# Fitting a minibinder to the helical face of an SCP2 domain-containing protein

A phenylalanine supplies a large, oily ring to a mostly helical site on the target, an SCP2 domain-containing protein from Actinomycetes. Leucines, valines and polar residues share the surface.

Target sequence: MPRNSQNRRWRDKVRLSRPLRLHKTRTGGEHVVNAFAEKLELAKLSPEQFTQVLETLHMLGETGAGIELSSLETEVLVDVVQRASREQLKAIADHPELRSAFLDEIFRRMSDHFVPERARHVDFVVAWRFTDGDGEDGFDRFQTVIEDGVCVSSTDLARTPDTTITLSVDDFIRMATGNAAVAAMFVTGKVKVKGEYAPAVRFSGYFDIPKPSGA

Starting minibinder, 92 residues: MEKFFNISAEKLEKYFGKTSGSSAVDKEDLKEAEKLIEKIKKLYEKLGKSEEAKKLFEFMAEPFIKRAKNVESFVDSLKLIIKILEIMLEIQ

Predicted complex (target, then binder):
């Protein structure tokens, strides 16, 4: 992954580097993606079927068909994670392409939902260590840098982290979408923190992520 | 792809009869599988045999078929493929 594929991908999304994305806006496409999640009753699928469906949707998105993770509204993504079983989310975490796609989308949405006013006096570097990764040491590594009212996440590891957070990708997906209590995960040891603890706990407060509906 | 569309009840019975250790595979499930394969063929033709539909079909068919442990789970996989193709047709 040294080609900066994650860095290039989210930068391309921000800059809208392909005009075809703008011209491929279909009034029905986003509506169909939301109805797709409801009609398939995703929670009833085996973990293998669940990941196979997601792989198919990811491939279709790459062809420009309009069904892709980036087309889901954040509220819908949050609700999909809410309804998913632990085994289904773990199957995402164990699937290299889906794991990468979900990490990309979560970090992109963190940037989109970052509230600079809440972090006005914050300079903070978080190192993320995701278990069961493809790296030589078994971790996938990212850094989130909050500096001068800007939040940037990437695989650039040049900064000295104030806090290193170690967790599984399935726990990260749940935590980042508001589907797991951050404090409870720290207390139960599902999230391991090295370095400054209080900024890590306050980290979620810098973002305006939609909460799971009703449930 | 042509190999998938040529899967018959006879081929399925031979394949799952050997792997399940049973010579008697449920004939209703075999008939259902043939019916669903034909429906997938028609959906693929309605999608205009696009490169997207071809890639989707090739990507899904081989892993789902290889993972099926019996004809019942094979039928379940075909039904899931059909739902996905129907959604593709709706967004086309």

The binder meets this site with helices 4 and 5. All structures and outcomes here come from computation, with nothing measured in a laboratory. Each design is compared with the working design, the best so far, and its swaps carry forward only where stated. Target residues are labelled as such; all others are the binder's.

## The middle of helix 4

L56 rests on target T56, and P63 grazes target Q52. What happens with L56F and P63N?

Result: The pair is predicted to be advantageous and enters the working design. F56 reaches target F36, T56, L57 and L60, N63 only brushes the surface, and L80 loses target V53. The ring probably fills a hydrophobic hollow, though removing proline may also steady the helix.

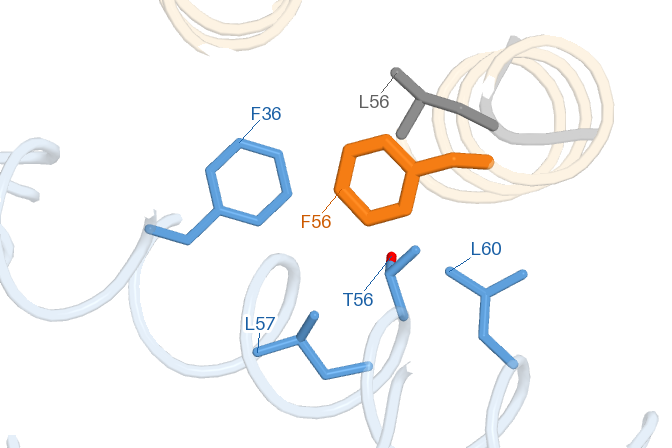
L56F is shown with the old side chain in gray, overlaid on the new pose, the new one in orange, and target F36, T56, L57 and L60 in blue. These views use one predicted model apiece and draw its polar contacts as dashes; the text follows the consensus of the predictions, so the two can differ.

F56 now occupies that patch, and R67 forms a salt bridge with target E55. How do F56L and R67Q fare?

Result: They are predicted to be damaging, and no reliable pose emerges. Losing the ring, the charge pair or both could be responsible.

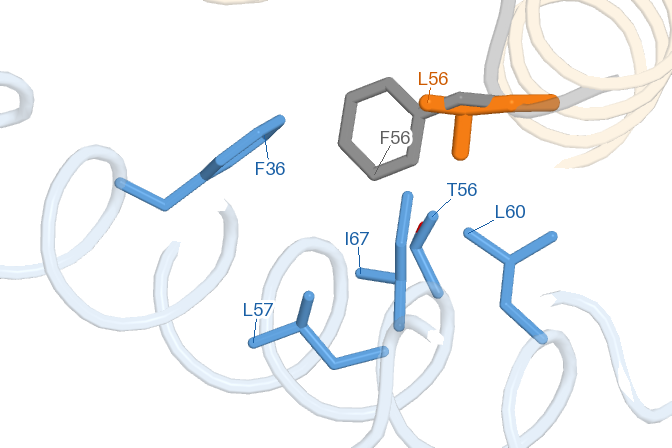
F56L appears beside target F36, T56, L57, L60 and I67.

M60 lies against target T56. What does M60L do alone?

Result: This swap is predicted to be damaging, leaving the binder's placement uncertain. Leucine is also hydrophobic, so its branching or shorter reach may be the difficulty.

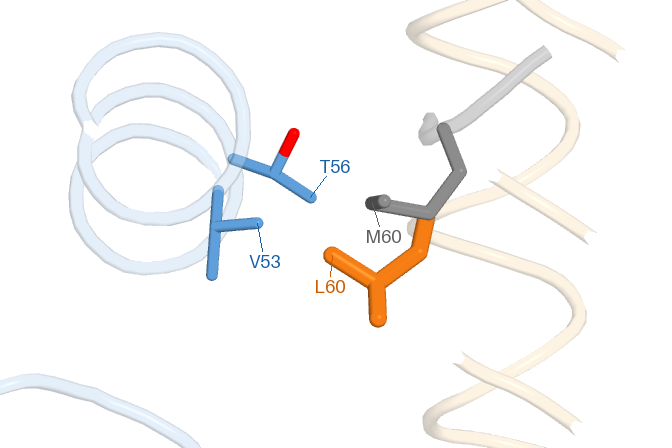
M60L is drawn with target V53 and T56.

## Across helices 4 and 5

F59 touches target M59, L60 and T63, while I87 touches target F36, K39 and L40. What follows from F59S and I87V?

Result: The prediction is a damaging change. V87 keeps the same partners, but S59 retains only target L60. Small, polar serine may cover this oily surface poorly, although the swaps cannot be separated.

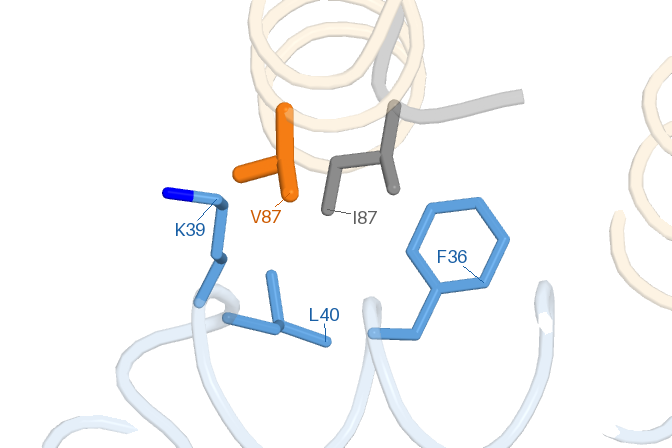
I87V faces target F36, K39 and L40.

E52 forms a salt bridge with target R26, and L80 meets target Q49. What about E52K with L80F?

Result: This design is predicted to be damaging and has no dependable pose. Lysine could repel the arginine, or phenylalanine could crowd its neighbours.

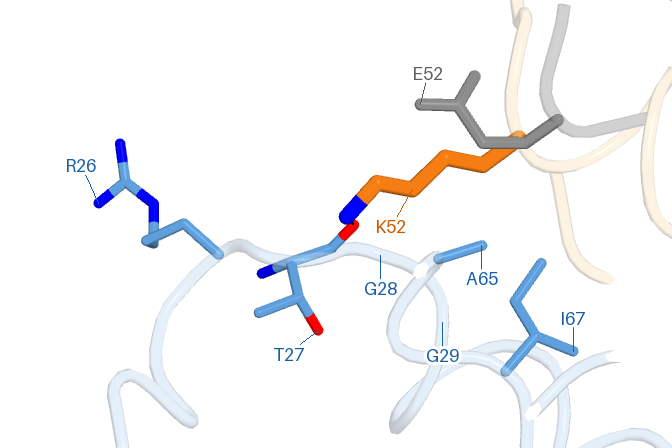
E52K is shown near target R26, T27, G28 and G29.

## The inward face of helix 4

F56 contacts target F36, T56, L57 and L60, and F64 contacts target Q52 and V53. How do F56Y and I in place of F64 (F64I) compare?

Result: Together they are predicted to be damaging, with the pose unresolved. Burying tyrosine's hydroxyl may be costly, and isoleucine may be a poor substitute for a flat ring.

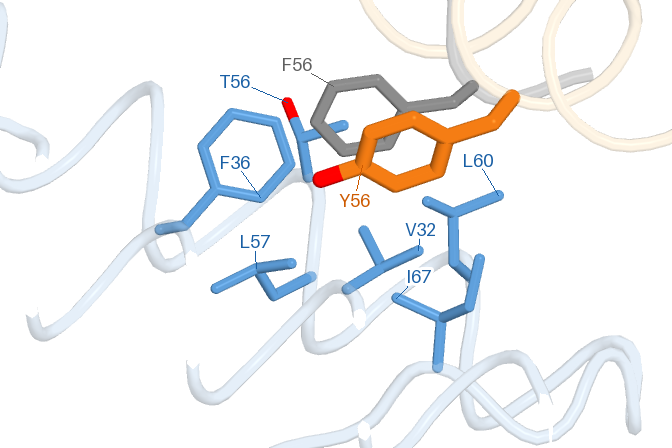
F56Y sits among target V32, F36, T56, L57, L60 and I67.

M60 rests on target T56, and F64 on target Q52 and V53. What if M60L accompanies F64L?

Result: The two leucines are predicted to be damaging. No trustworthy contacts are available to explain this, but it agrees with M60L alone.

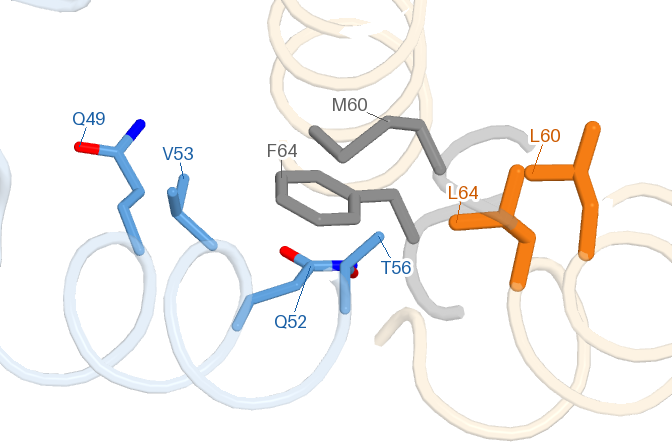
F64L and M60L appear with target Q49, Q52, V53 and T56.

What does F64L do by itself, replacing the ring against target Q52 and V53?

Result: It too is predicted to be damaging, and the binder cannot be placed reliably. This suggests that the ring's size or shape matters beyond its oiliness.

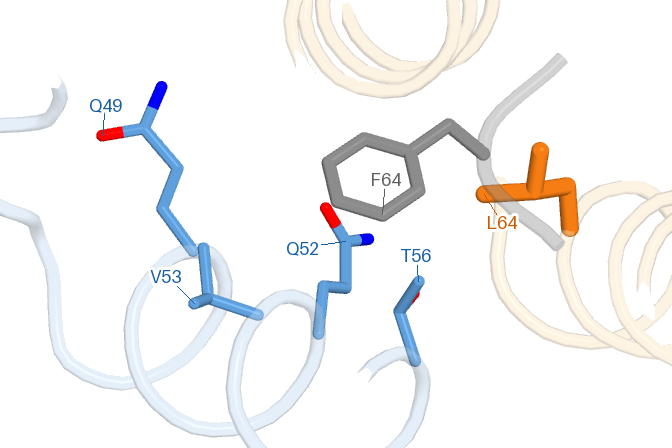
F64L is drawn beside target Q49, Q52, V53 and T56.

R67 pairs its charge with target E55. What is the effect of R67P?

Result: A strongly damaging effect is predicted, with no convincing pose. Proline cannot make the salt bridge and, lacking a backbone amide hydrogen, probably disturbs helix 4 as well.

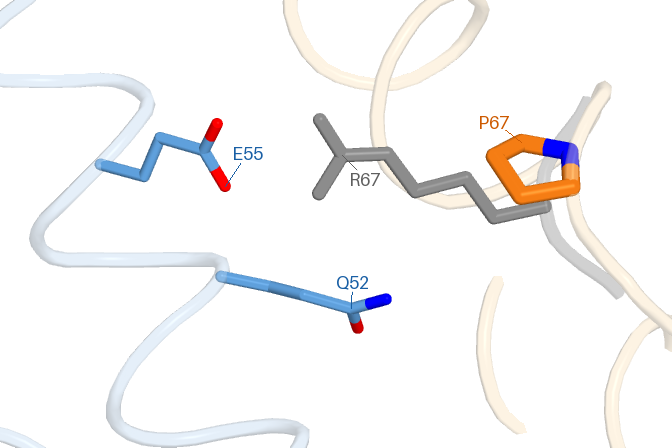
R67P is overlaid on the earlier pose beside target Q52 and E55.

M60 touches target T56. How does M60F fare?

Result: The swap is predicted to be tolerated, an essentially neutral change, and the working design keeps methionine. F60 contacts target V53, T56, L57 and L60, while F56 loses target T56. The rings may compete for the same surface, so that added contacts bring no net gain.

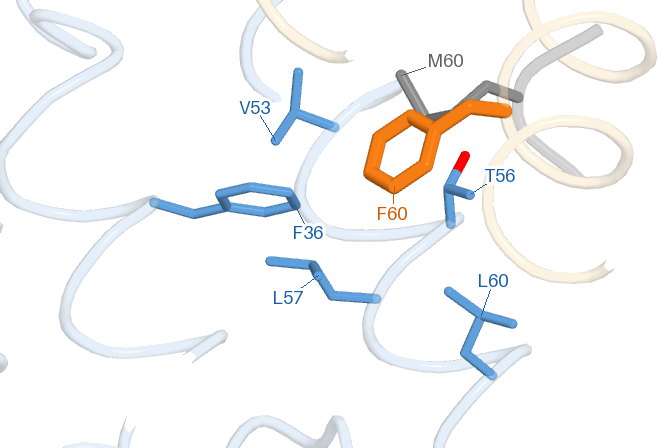
M60F is shown with target F36, V53, T56, L57 and L60.

## Helix 5 and the neighbouring rings

L80 meets target Q49, and M88 meets target F36. What comes of L80Q and M88F?

Result: The combination is predicted to be damaging. The binder adopts a different pose, where Q80 hydrogen-bonds to target T56 and touches target M59, while F88 has no consistent partner. Either swap may have upset the original packing.

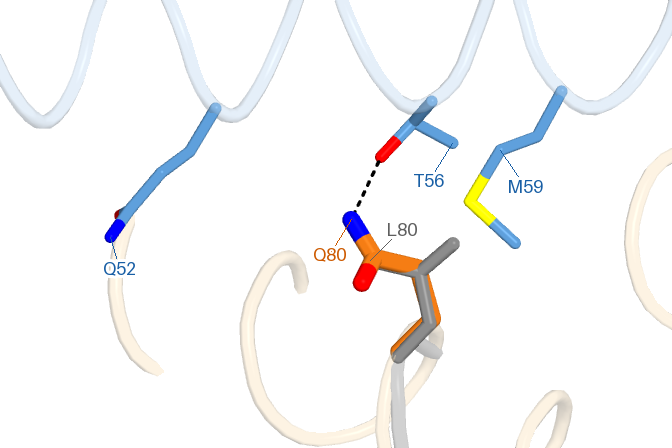
L80Q appears near target Q52, T56 and M59, with the old binder overlaid on the new pose.

F56 spans target F36, T56, L57 and L60, and F64 covers target Q52 and V53. What happens with F56L and F64Q?

Result: Replacing both rings is predicted to be damaging. L56 keeps only target T56 and L60, and Q64 merely skims target Q52. Thinner hydrophobic packing is the likely cause.

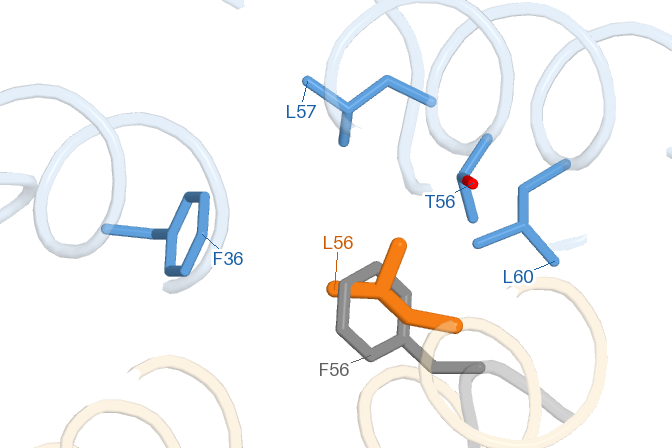
F56L faces target F36, T56, L57 and L60.

## The flanks and the central patch

K55 grazes target L60, and K83 lies on target L40. How do K55L and K83Q fare?

Result: They are predicted to be strongly advantageous, and both join the working design. L55 settles against target L60, while Q83 lightly brushes target L40, E41 and K44. F56 and M88 gain target V32, and target T56 passes from F56 to F59. Leucine plausibly extends the oily interface, though removing positive charge near target K44 may also help.

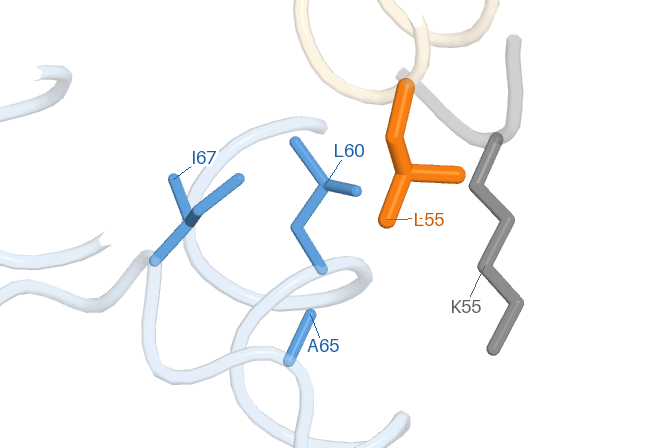
K55L is drawn with target L60, A65 and I67.

F59 now touches target T56, M59, L60 and T63, and M60 touches target V53 and T56. What about F59L with M60W?

Result: This pair is predicted to be strongly damaging. The pose shifts, with W60 on target Q52, V53 and T56, and L59 on target M59 alone. Q83 gains target L40, but F56 loses target V32 and F36. Bulky tryptophan may lever F56 out of place.

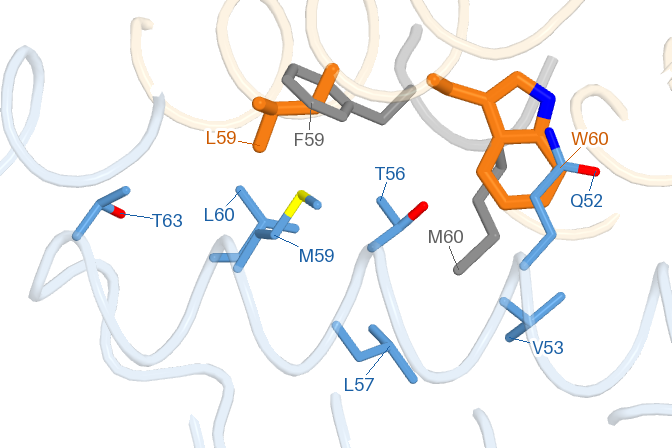
F59L and M60W appear with target Q52, V53, T56, M59 and L60.

F56 contacts target V32, F36, L60 and I67, while F64 contacts target Q52 and V53. What do F56I and F64D bring?

Result: A severely damaging change is predicted. I56 retains target F36 and L60, and D64 scarcely reaches target Q52. L80 trades target L45 for V53, and M88 loses target V32. Smaller side chains and a charge beside nonpolar surface probably both contribute.

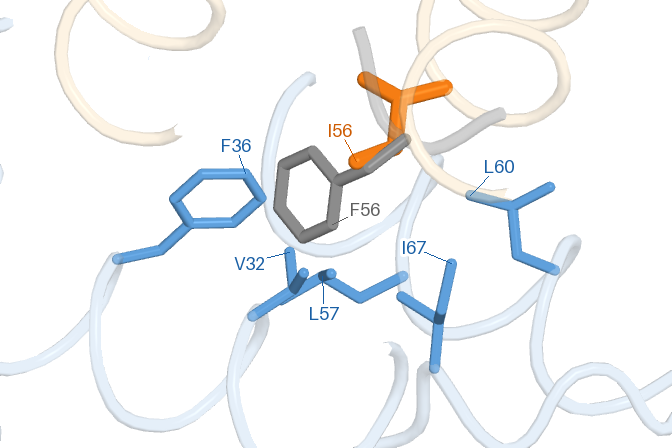
F56I sits among target V32, F36, L57, L60 and I67.

L55 rests on target L60, and F59 on target T56, M59, L60 and T63. How do L55F and F59D compare?

Result: These swaps are predicted to be highly damaging, and no reliable pose remains. Aspartate probably suits this largely hydrophobic stretch badly, and the new ring may add crowding.

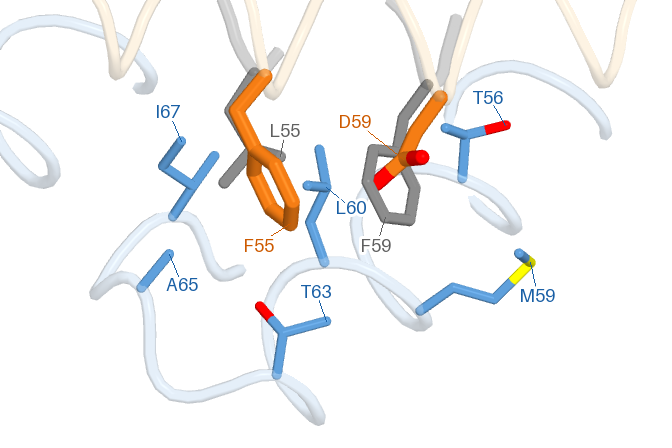
F59D and L55F are overlaid on the earlier pose near target T56, M59, L60, T63 and I67.

What does F59V do alone, replacing the ring against target T56, M59, L60 and T63?

Result: Valine is predicted to be advantageous and enters the working design. V59 touches only target T56 and L60, but A53 gains target V32, L55 gains target I67, and F56 regains target T56. F56 and M88 both lose target V32. A compact hydrophobic side chain may let the helix seat more closely.

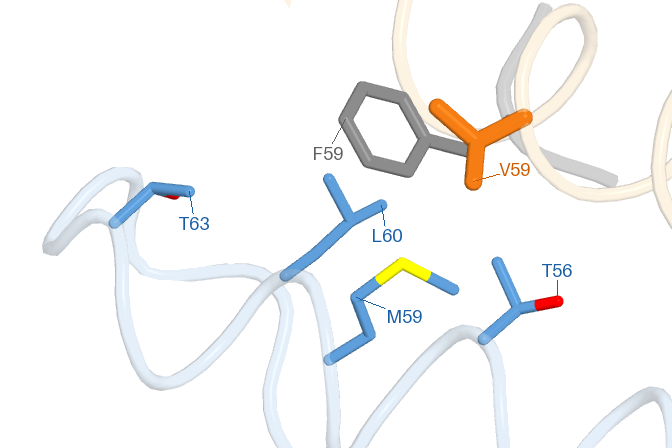
F59V is shown beside target T56, M59, L60 and T63.

E52 lies against target G28 and G29, and M60 against target F36, V53 and T56. What follows from E52D and M60L?

Result: The outcome is predicted to be strongly damaging. D52 hydrogen-bonds to the backbone of target G29, but the binder's L60 misses target F36, A53 loses target V32, and F64 loses target V53. The hydrogen bond apparently cannot offset looser packing. M60L is a suspect, though E52D may share the blame.

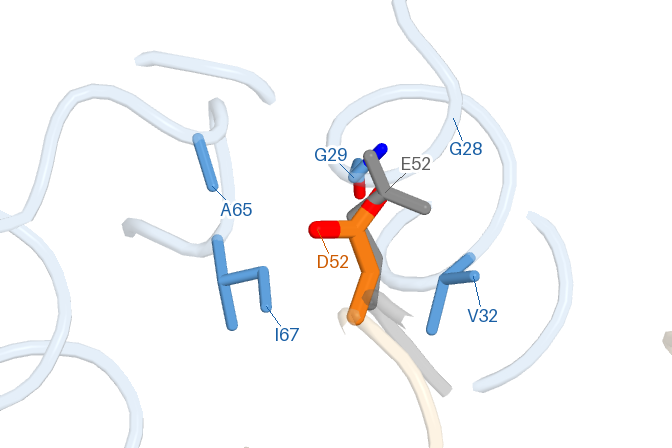
E52D appears near target G28, G29, V32, A65 and I67.

## The whole interface

The best design overall carries K55L, L56F, F59V, P63N and K83Q. Together they are predicted to be strongly advantageous over the start, with a confidently modelled interface.

Final sequence: MEKFFNISAEKLEKYFGKTSGSSAVDKEDLKEAEKLIEKIKKLYEKLGKSEEAKLFFEVMAENFIKRAKNVESFVDSLKLIIQILEIMLEIQ

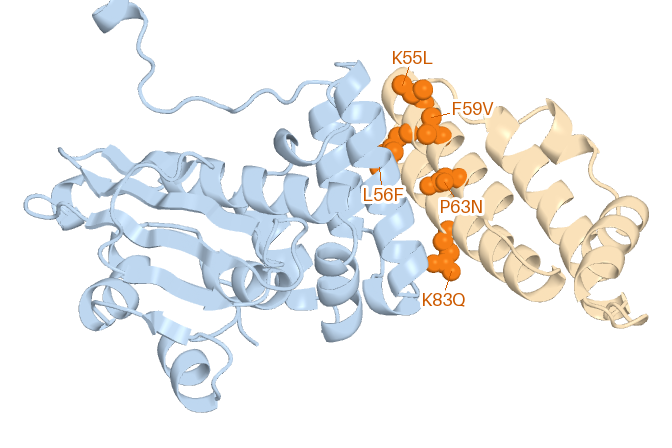
The final complex shows the target in pale blue and the binder in pale orange, with side chains changed from the start as orange spheres.

The predictions favor a closely fitted hydrophobic face over target F36, V53, T56, L57, L60 and I67. On helix 4, that means phenylalanine at 56 and 64, methionine or phenylalanine at 60, compact valine at 59 and leucine at 55. Single swaps support the choices at 59, 60 and 64, while those at 55 and 56 rest on paired swaps.

On helix 5, nonpolar I84, I87, M88 and I91 gather around target F36, and L80 meets target L45 and Q49. The favored model also has salt bridges from R67 to target E55 and from E90 to target K39.

The predictions disfavor proline at 67 and leucine at 60 or 64. Paired swaps also caution against polar or charged residues at 59 and 64, tryptophan at 60, and shrinking or hydroxylating the ring at 56. Overall, they favor side chains that fit together across the patch over any one residue making more contacts.